The nanobody covered a patch of loops, bordered by helix and strand residues, on a zeta toxin domain-containing protein from a Planctomycetota bacterium. This surface combined acidic side chains and exposed backbone with a few basic and hydrophobic groups, and it extended to the start of the target chain.

Target sequence: MNTVFMTIGFSGSGKSTYAKEYVKYHPDTRIVSPDAFRTMFNGEYKYLPEMDDVITQSTFDAAENLLQAGYNVIIDCGNLTKADDRRGKWKNLHADKFVAFLMPTHKPVDWYVKRRKRKPHRKMDLVTLVETEMRAFEPPTLDEFDEIVRIK

Starting nanobody sequence: QVQLQESGGGLVQAGSSLRLACAATGSDFSSLIMGWYRQAPGKQRGMVAIITTSGSTDYADSVKGRFTISRDNAKNTVYLQMNSLKPEDTATYYCHARERGTNPGGRRLERYWGQGTQVTVSS

This is the structural model for those sequences.
């Protein structure tokens, strides 16, 4: 049973921590991450909007390669909106099952901001980022996923 | 378009067995991933069992060892054999179908639900 897992959650909600913990106990499961590709391609973490299509395609292709090799795959990113060019694009992966790992979504903004340690952004502070994510958030549904795992 | 019709629900005592059936029409059944979901009052709908086109199965932890999903492609029907029923299994049970993703780059994959059948397990 080949499974695609999607982390769903705001910046600072613990998506990558959960994914890393998950694969420690599930050796049949591997992680792909757009942010890991950004770090790899740029030599350090750098968000360059003109790279978004390349980063997305690289993440998709890595996930497909892992699925073909018999692994389950966690797509580790925010996955906050369901449009076909957002989290909807991952449903085109060749998998038998799609599962959401839904991080806590009902914490105050400062809970998320305190949990995130990053270099300062040029223009957008972390409060504004999290508030924007909260406004855009579309909860996962069983029309999208076979199972929704609500992480506490 | 796929239409799904569940049957086999009812009121039973704890420890009893039931077998649910779901007949599918309107698509090539052998190409569908089939499943059973359930929803108790005040709870969210959740996965019970899934069976792939190749016959691989997966189950919710709460039903493993008690429930068995199976399919009969000649009859376009998926079954859920429910043994050792508990009051906690009381729910509306829904048949679910979807296409397996087969084409990277964008085919829409439809999901379908039945109307549901009630299973009530009395202590």
């Amino acid at each position: 049973m080949n499974t695609v897992f999607m982390t769903i959650g705001f910046s600072g909600s613990g998506k990558s921590t959960y994914a890393k913990e998950y694969v420690k106990y599930h050796p049949d499961t591997r992680i792909v991450s757009p942010d890991a590709f950004r770090t790899m391609f740029n030599g350090e973490y750098k968000y360059l909007p003109e790279m978004d299509d390349v980063i997305t395609q690289s993440t998709f292709d890595a996930a497909e390669n892992l699925l073909q090799a018999g692994y389950n795959v966690i797509i580790d990113c925010g996955n906050l909106t369901k449009a076909d060019d957002r989290r909807g694009k991952w449903k085109n992966l060749h998998a038998d099952k799609f599962v959401a790992f839904l991080m806590p979504t009902h914490k105050p903004v400062d809970w998320y901001v305190k949990r995130r340690k990053r270099k300062p952004h040029r223009k957008m502070d972390l409060v504004t980022l999290v508030e924007t994510e909260m406004r855009a958030f579309e909860p996962p549904t069983l029309d999208e996923f076979d199972e929704i795992v609500r992480i506490k | 378009q796929v239409q799904l019709q569940e049957s086999g629900g009812g009121l039973v005592q704890a420890g009893s067995s039931l077998r649910l059936a779901c007949a599918a029409t309107g698509s090539d059944f052998s190409s569908l991933i089939m499943g059973w979901y359930r929803q108790a009052p005040g709870k969210q709908r959740g996965m019970v069992a899934i069976i792939t086109t190749s016959g691989s199965t997966d189950y919710a932890d709460s039903v493993k060892g008690r429930f068995t999903i199976s399919r009969d492609n000649a009859k376009n029907t998926v079954y859920l054999q429910m043994n050792s029923l508990k009051p906690e299994d009381t729910a509306t049970y829904y048949c679910h179908a979807r296409e397996r993703g087969t084409n990277p780059g964008g085919r829409r994959l439809e999901r379908y639900w039945g109307q549901g059948t009630q299973v009530t397990v009395s202590s």

Residues are numbered sequentially along each chain, without an antibody numbering scheme. All structures and binding effects described here were computed, and none has been tested by experiment.

In the starting model, Arg98, Arg100 and Arg111 in the nanobody's third binding loop, CDR3, formed salt bridges with target Asp96 or Asp146. Nanobody Asp58, in CDR2, paired with target Lys97, while framework residues Tyr37, Arg45 and Trp113 lay against target Leu142. Each round applied substitutions to the current lead, the best design up to that point.

## Round 1: R98M/R111K

Predicted affinity fell sharply with R98M/R111K. Both CDR3 arginines had formed salt bridges with target Asp146 and hydrogen bonds to the target backbone, Arg98 at Asp96 and Arg111 at Asp143 and Glu144. The variant could not be placed reliably. Methionine lacks the charge and lysine offers fewer hydrogen-bond donors, so a weakened polar network was a plausible cause.

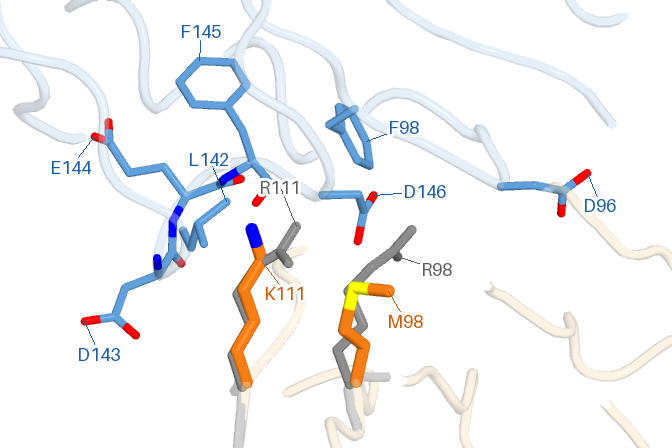
R98M/R111K is overlaid on the earlier pose near target Asp96, Asp143 and Asp146, with old side chains gray, new ones orange and target residues blue. These views use one predicted model apiece and draw its polar contacts as dashes; some don't hold up in repeat predictions, and the text doesn't count them.

## Round 2: T102S/L109G

The CDR3 pair T102S/L109G came out far behind in the prediction. Nanobody Thr102 had hydrogen-bonded through its backbone to target His94, and Leu109 had only grazed target Lys91. No dependable binding mode emerged. Serine could in principle keep a backbone bond, so the old contacts did not explain the loss.

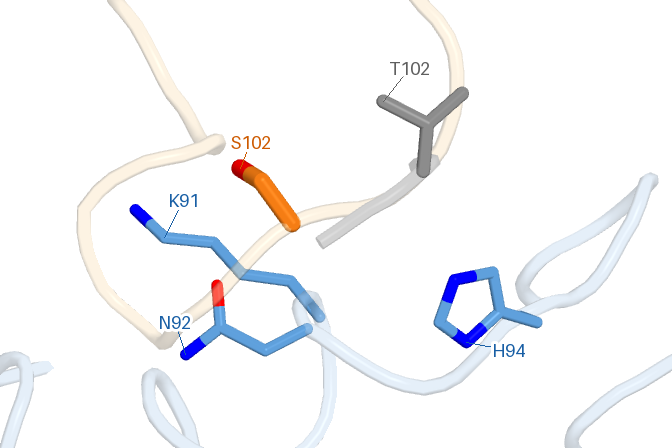
T102S is superimposed on the earlier pose beside target Lys91, Asn92 and His94.

## Round 3: S56L/R111H

S56L/R111H was predicted to be strongly harmful. Ser56 in CDR2 had made only marginal contact with target Met1, whereas nanobody Arg111 had engaged the target's acidic loop from Asp143 to Asp146. Histidine is shorter and mostly neutral, and may have failed to engage that loop, but the variant's placement was too uncertain to tell.

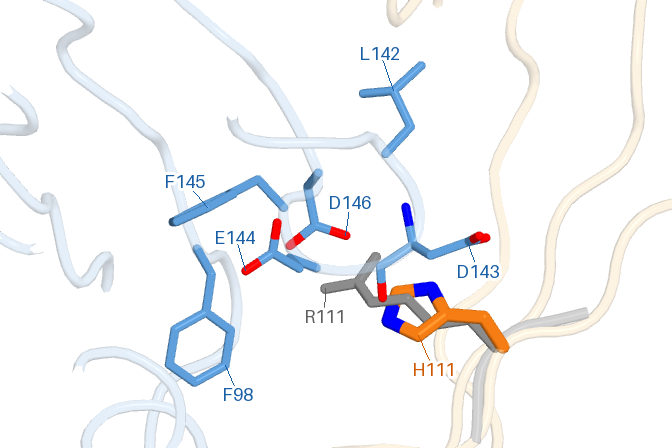
R111H is laid onto the earlier pose next to the target loop from Leu142 to Asp146.

## Round 4: T57Y/R111H

With T57Y/R111H, predicted affinity again dropped steeply. The charged nanobody Arg111 was lost as before, while a bulky ring replaced CDR2 Thr57, which had just brushed target Met1. The model settled on no reliable complex. Histidine at position 111 had now appeared in two poor variants, though neither tested it alone.

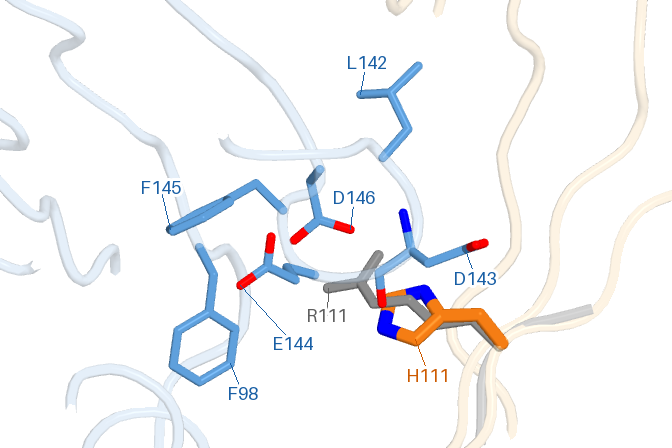
R111H is shown on the earlier pose with target Phe98, Asp143, Glu144 and Asp146.

## Round 5: T53P/G101S

Predicted affinity rose with T53P/G101S, and this variant became the current lead. Position 53 in CDR2 had no persistent target contact before or after. In CDR3, Gly101 had lightly touched target His94, and Ser101 found no steady partner. Direct contacts therefore did not explain the gain. Adding proline and removing glycine both restrict the backbone, which may have favored a useful loop shape.

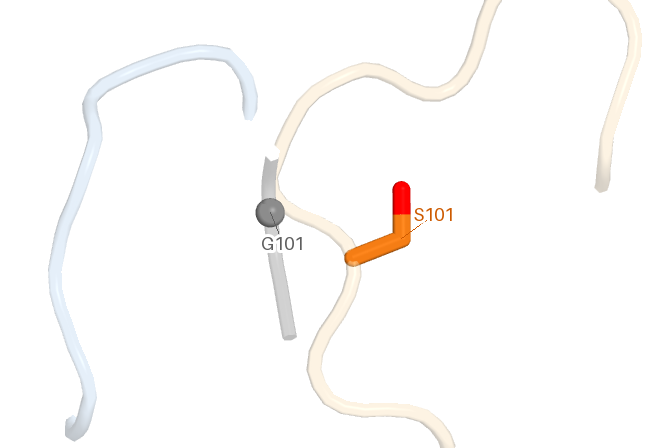
G101S is shown with no target residue near enough to be drawn.

## Round 6: I50M/T52R

I50M/T52R landed far behind the current lead in the prediction. In CDR2, Ile50 had rested against target Met1 and Lys97, and Thr52 against target Met1 and Asp96. An arginine near an aspartate might seem attractive, yet the variant had no trustworthy pose. The longer side chains may have crowded a closely fitted area.

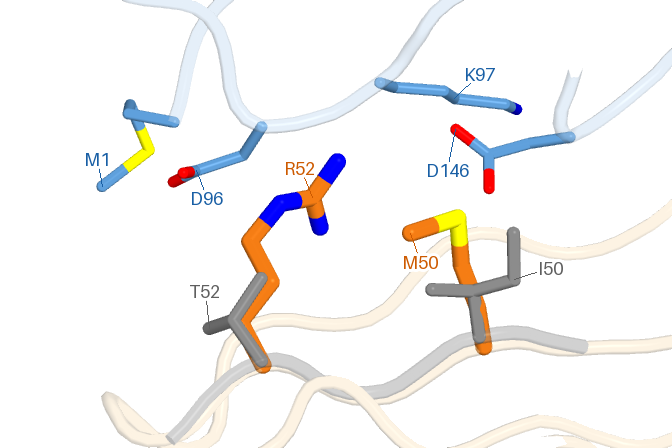
I50M/T52R is shown among target Met1, Asp96, Lys97 and Asp146.

## Round 7: I50Y/D58M/L109N

A large fall in predicted affinity followed I50Y/D58M/L109N. Methionine removed the charge with which nanobody Asp58 had paired with target Lys97, and tyrosine added bulk beside the same lysine. Nanobody Leu109 had been only peripheral to target Lys91. Disruption around CDR2 seemed the likelier cause, although the new contacts could not be established.

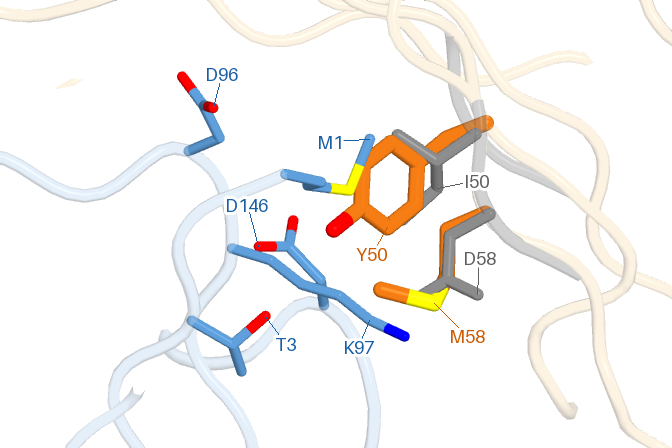
I50Y/D58M is overlaid on the earlier pose near target Met1, Lys97 and Asp146.

## Round 8: T57S/T102L

T57S/T102L was predicted to be harmless but brought no clear gain, so it was not kept. Nanobody Ser57 retained the faint contact with target Met1, and Leu102 leaned on target His94 as Thr102 did in the current lead. The similar contacts were consistent with the similar outcome.

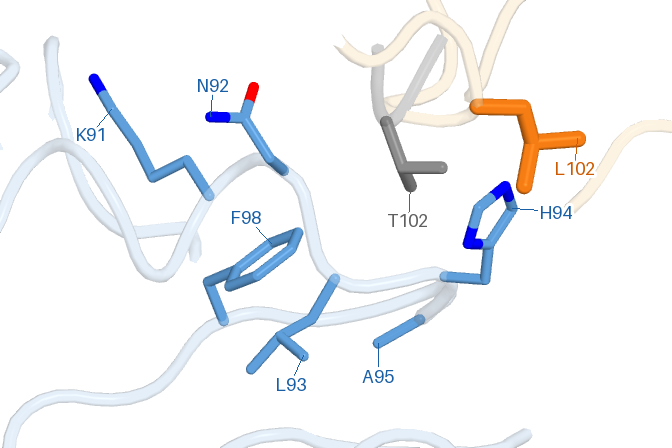
T102L is shown beside target His94 and its neighbors from Lys91 to Ala95.

## Round 9: T57S/L109G

T57S/L109G came out ahead in the prediction and was carried forward. Nanobody Ser57 still only skimmed target Met1, and Gly109 gave up the leucine's slight contact with target Lys91. Elsewhere, framework Met47 gained contact with target Lys97, suggesting a small adjustment in how the nanobody sat. L109G had also been part of the poor variant in round 2, so its effect apparently depended on the surrounding sequence, or T102S had caused that loss.

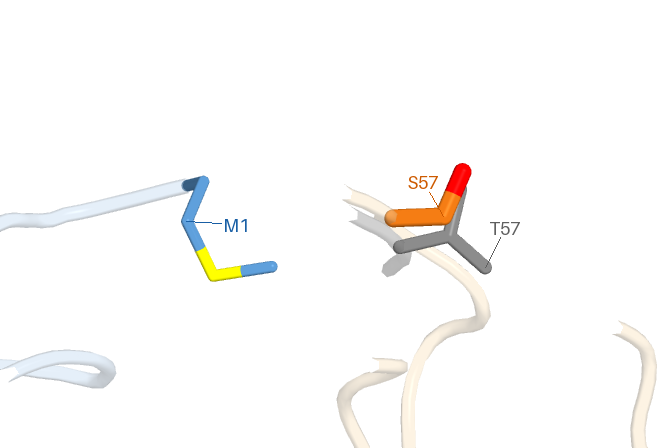
T57S is shown next to target Met1.

## Round 10: S57Y/R111Y

The prediction placed S57Y/R111Y far behind the current lead. Nanobody Arg111 had hydrogen-bonded to the backbone of target Asp143 and formed a salt bridge with target Asp146, a charge pairing that tyrosine cannot supply. Position 57, near target Met1, again received a large ring. The variant's orientation was unresolved, and either substitution could have been responsible.

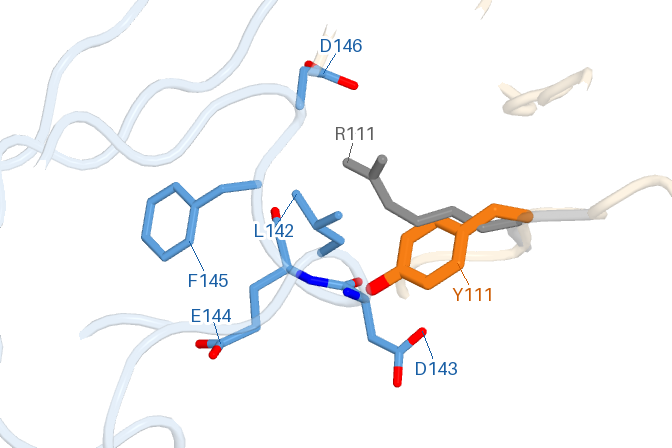
R111Y is superimposed on the earlier pose alongside target Leu142 to Asp146.

## Round 11: I50L/T52R/S56G

Predicted affinity fell greatly with the CDR2 substitutions I50L/T52R/S56G. Nanobody Arg52 did form a salt bridge with target Asp96, and Leu50 stayed against target Lys97. However, both positions lost contact with target Met1, and Gly56 lacked the hydrogen bond that Ser56 made to that residue's backbone in the current lead. Framework Met47 also parted from target Lys97. The new charge pair apparently could not compensate for the poorer fit.

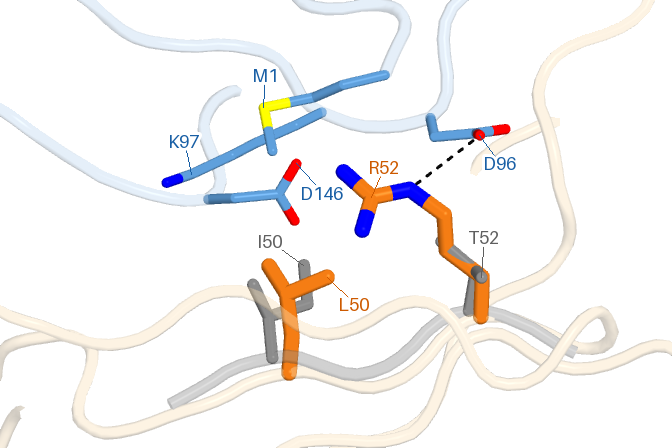
I50L/T52R is shown with target Met1, Asp96, Lys97 and Asp146.

## Round 12: S56T/S57Y

S56T/S57Y was predicted to be very harmful. Threonine retains a hydroxyl, but its branch may have disturbed the hydrogen bond from nanobody position 56 to target Met1. No reliable pose was available to check this. Tyrosine at nanobody position 57 had now accompanied three large losses, suggesting that the site disfavored its bulk, although it was never tested alone.

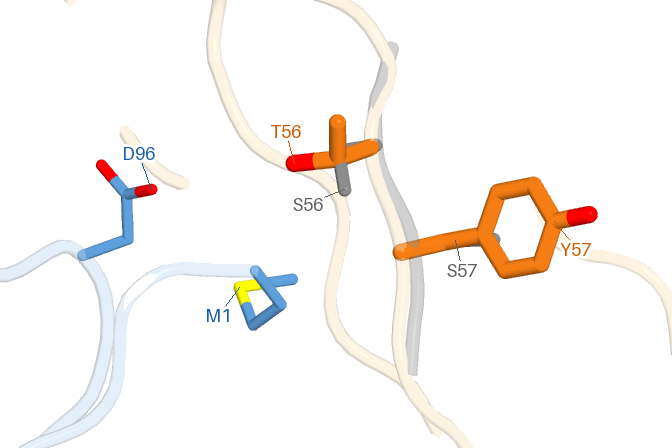
S56T/S57Y is laid onto the earlier pose near target Met1 and Asp96.

## Round 13: I33K/S56W/D58Y

I33K/S56W/D58Y lowered predicted affinity by a wide margin. Ile33 in CDR1 had lain against target Asp96, while nanobody Ser56 and Asp58 had made polar contacts with target Met1 and Lys97, respectively. The variant could not be positioned with confidence. Replacing those small polar groups with large aromatics probably spoiled the fit, whatever attraction the new lysine offered.

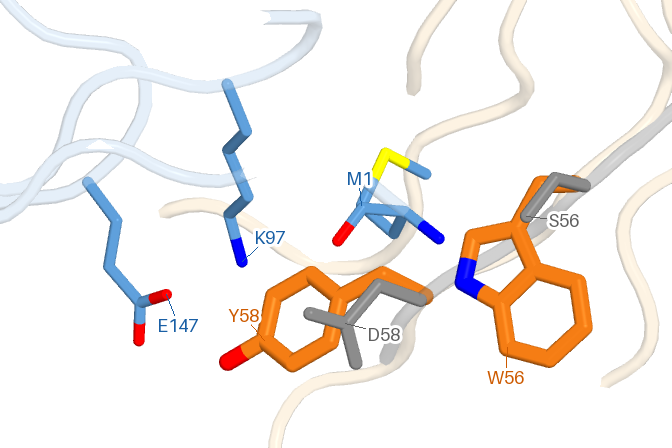
S56W/D58Y is overlaid on the earlier pose with target Met1, Lys97 and Glu147.

## Round 14: T52I/S101R/R111W

T52I/S101R/R111W came out about level in the prediction, and the current lead was retained. Nanobody Ile52, branched like threonine, preserved the contacts with target Met1 and Asp96. Trp111 lost the arginine's salt bridge and hydrogen bond but spread across target Leu142 to Phe145. Nanobody position 101 exchanged the serine's contact with target Phe98 for a hydrogen bond to the backbone of target Lys91, while Ser56 lost its bond to target Met1. Gains and losses may have cancelled, and in this combination a charge at position 111 was dispensable.

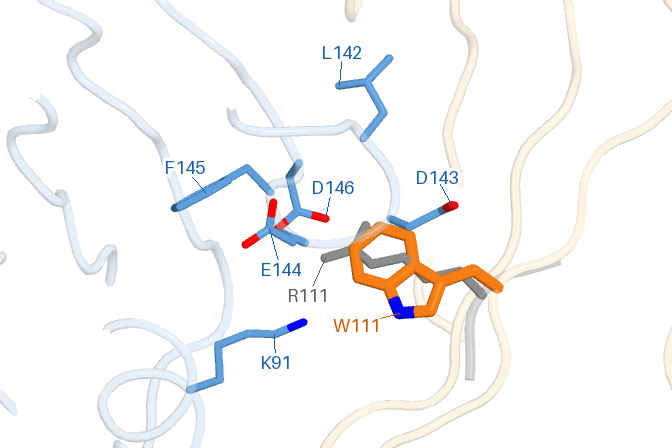
R111W is shown with target Lys91 and the loop from Leu142 to Asp146.

## Round 15: I33T/S101Y

Predicted affinity fell with I33T/S101Y. Nanobody Tyr101 lay against target Lys91 and Phe98, and nanobody Arg108, Arg111 and Trp113 gained contacts with target Asp84, Phe145 and Asp143, respectively. However, the smaller Thr33 no longer reached target Asp96, and nanobody Ser56 lost its hydrogen bond to target Met1. Those losses may have outweighed the additions.

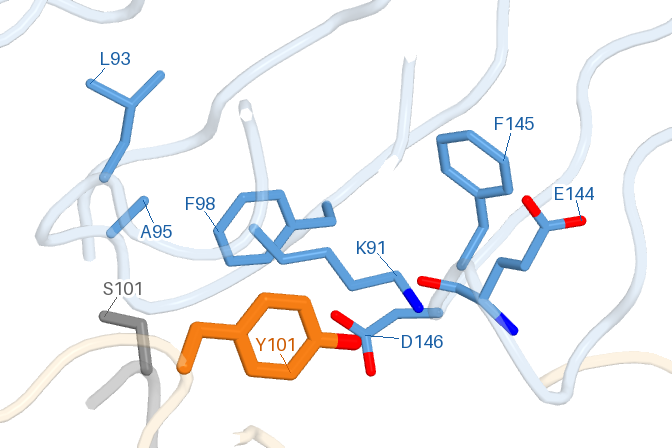
S101Y is shown among target Lys91, Leu93, Ala95 and Phe98.

## Round 16: S30R/R98K/S101T

S30R/R98K/S101T was predicted to be helpful and became the current lead. Position 30 in CDR1 had no lasting target contact in either form. Nanobody Lys98 preserved the salt bridge with target Asp146 and the hydrogen bond to the backbone of target Asp96. Nanobody Thr101 traded contact with target Phe98 for a hydrogen bond to the backbone of target Lys91 and contact with target Asn92, while the neighboring Thr102 regained its backbone bond to target His94. Better seating of CDR3 was a plausible explanation, though no substitution was isolated.

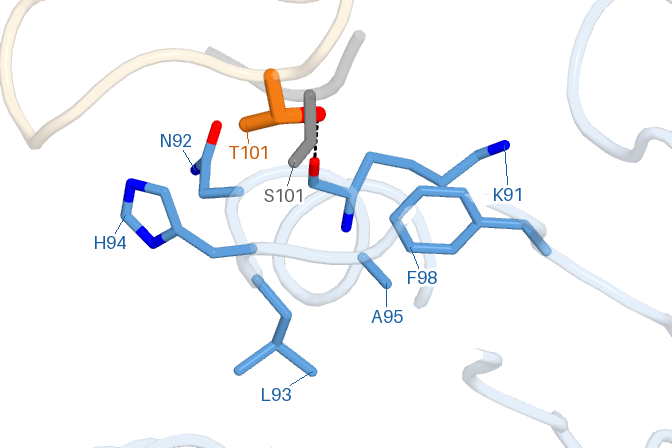
S101T is shown beside target Lys91, Asn92, His94 and Phe98.

## The final design and the target's preferences

The round 16 variant was the best overall and carried S30R/T53P/T57S/R98K/G101T/L109G relative to the start. It came out far ahead of the starting nanobody in the prediction, with moderate confidence in the modeled interface.

Final nanobody sequence: QVQLQESGGGLVQAGSSLRLACAATGSDFRSLIMGWYRQAPGKQRGMVAIITPSGSSDYADSVKGRFTISRDNAKNTVYLQMNSLKPEDTATYYCHAKERTTNPGGRRGERYWGQGTQVTVSS

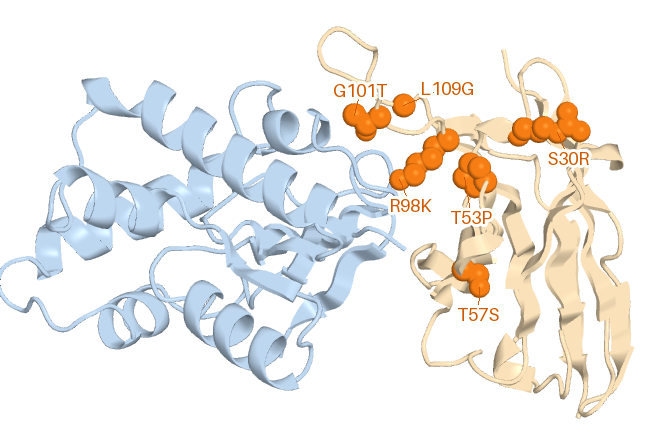
The final complex is shown with the target pale blue, the nanobody pale orange and side chains that differ from the start as orange spheres.

The predictions favored a binder that met the target's aspartates with positive CDR3 side chains. Nanobody Lys98 and Arg111 paired with target Asp146, Arg100 with target Asp96, and Arg108 with target Asp84. Either lysine or arginine served at position 98. Tryptophan was tolerated at 111 in one combination, whereas variants with lysine, histidine or tyrosine there fell far behind. A small hydroxyl side chain at 101 and the adjoining CDR3 backbone suited the target stretch from Lys91 to His94. The unvaried framework residues Tyr37 and Arg45 covered target Leu142, and Gln44 hydrogen-bonded to target Arg150.

Around target Met1, Asp96 and Lys97, the predictions favored a compact nanobody surface, with isoleucine at 33 and 50, threonine or isoleucine at 52, serine at 56, a small residue at 57 and aspartate at 58. Because substitutions were always combined, these preferences remain inferences. They argue against placing long or aromatic side chains in this part of CDR2, and against removing a charge pair without supplying other contacts in its place.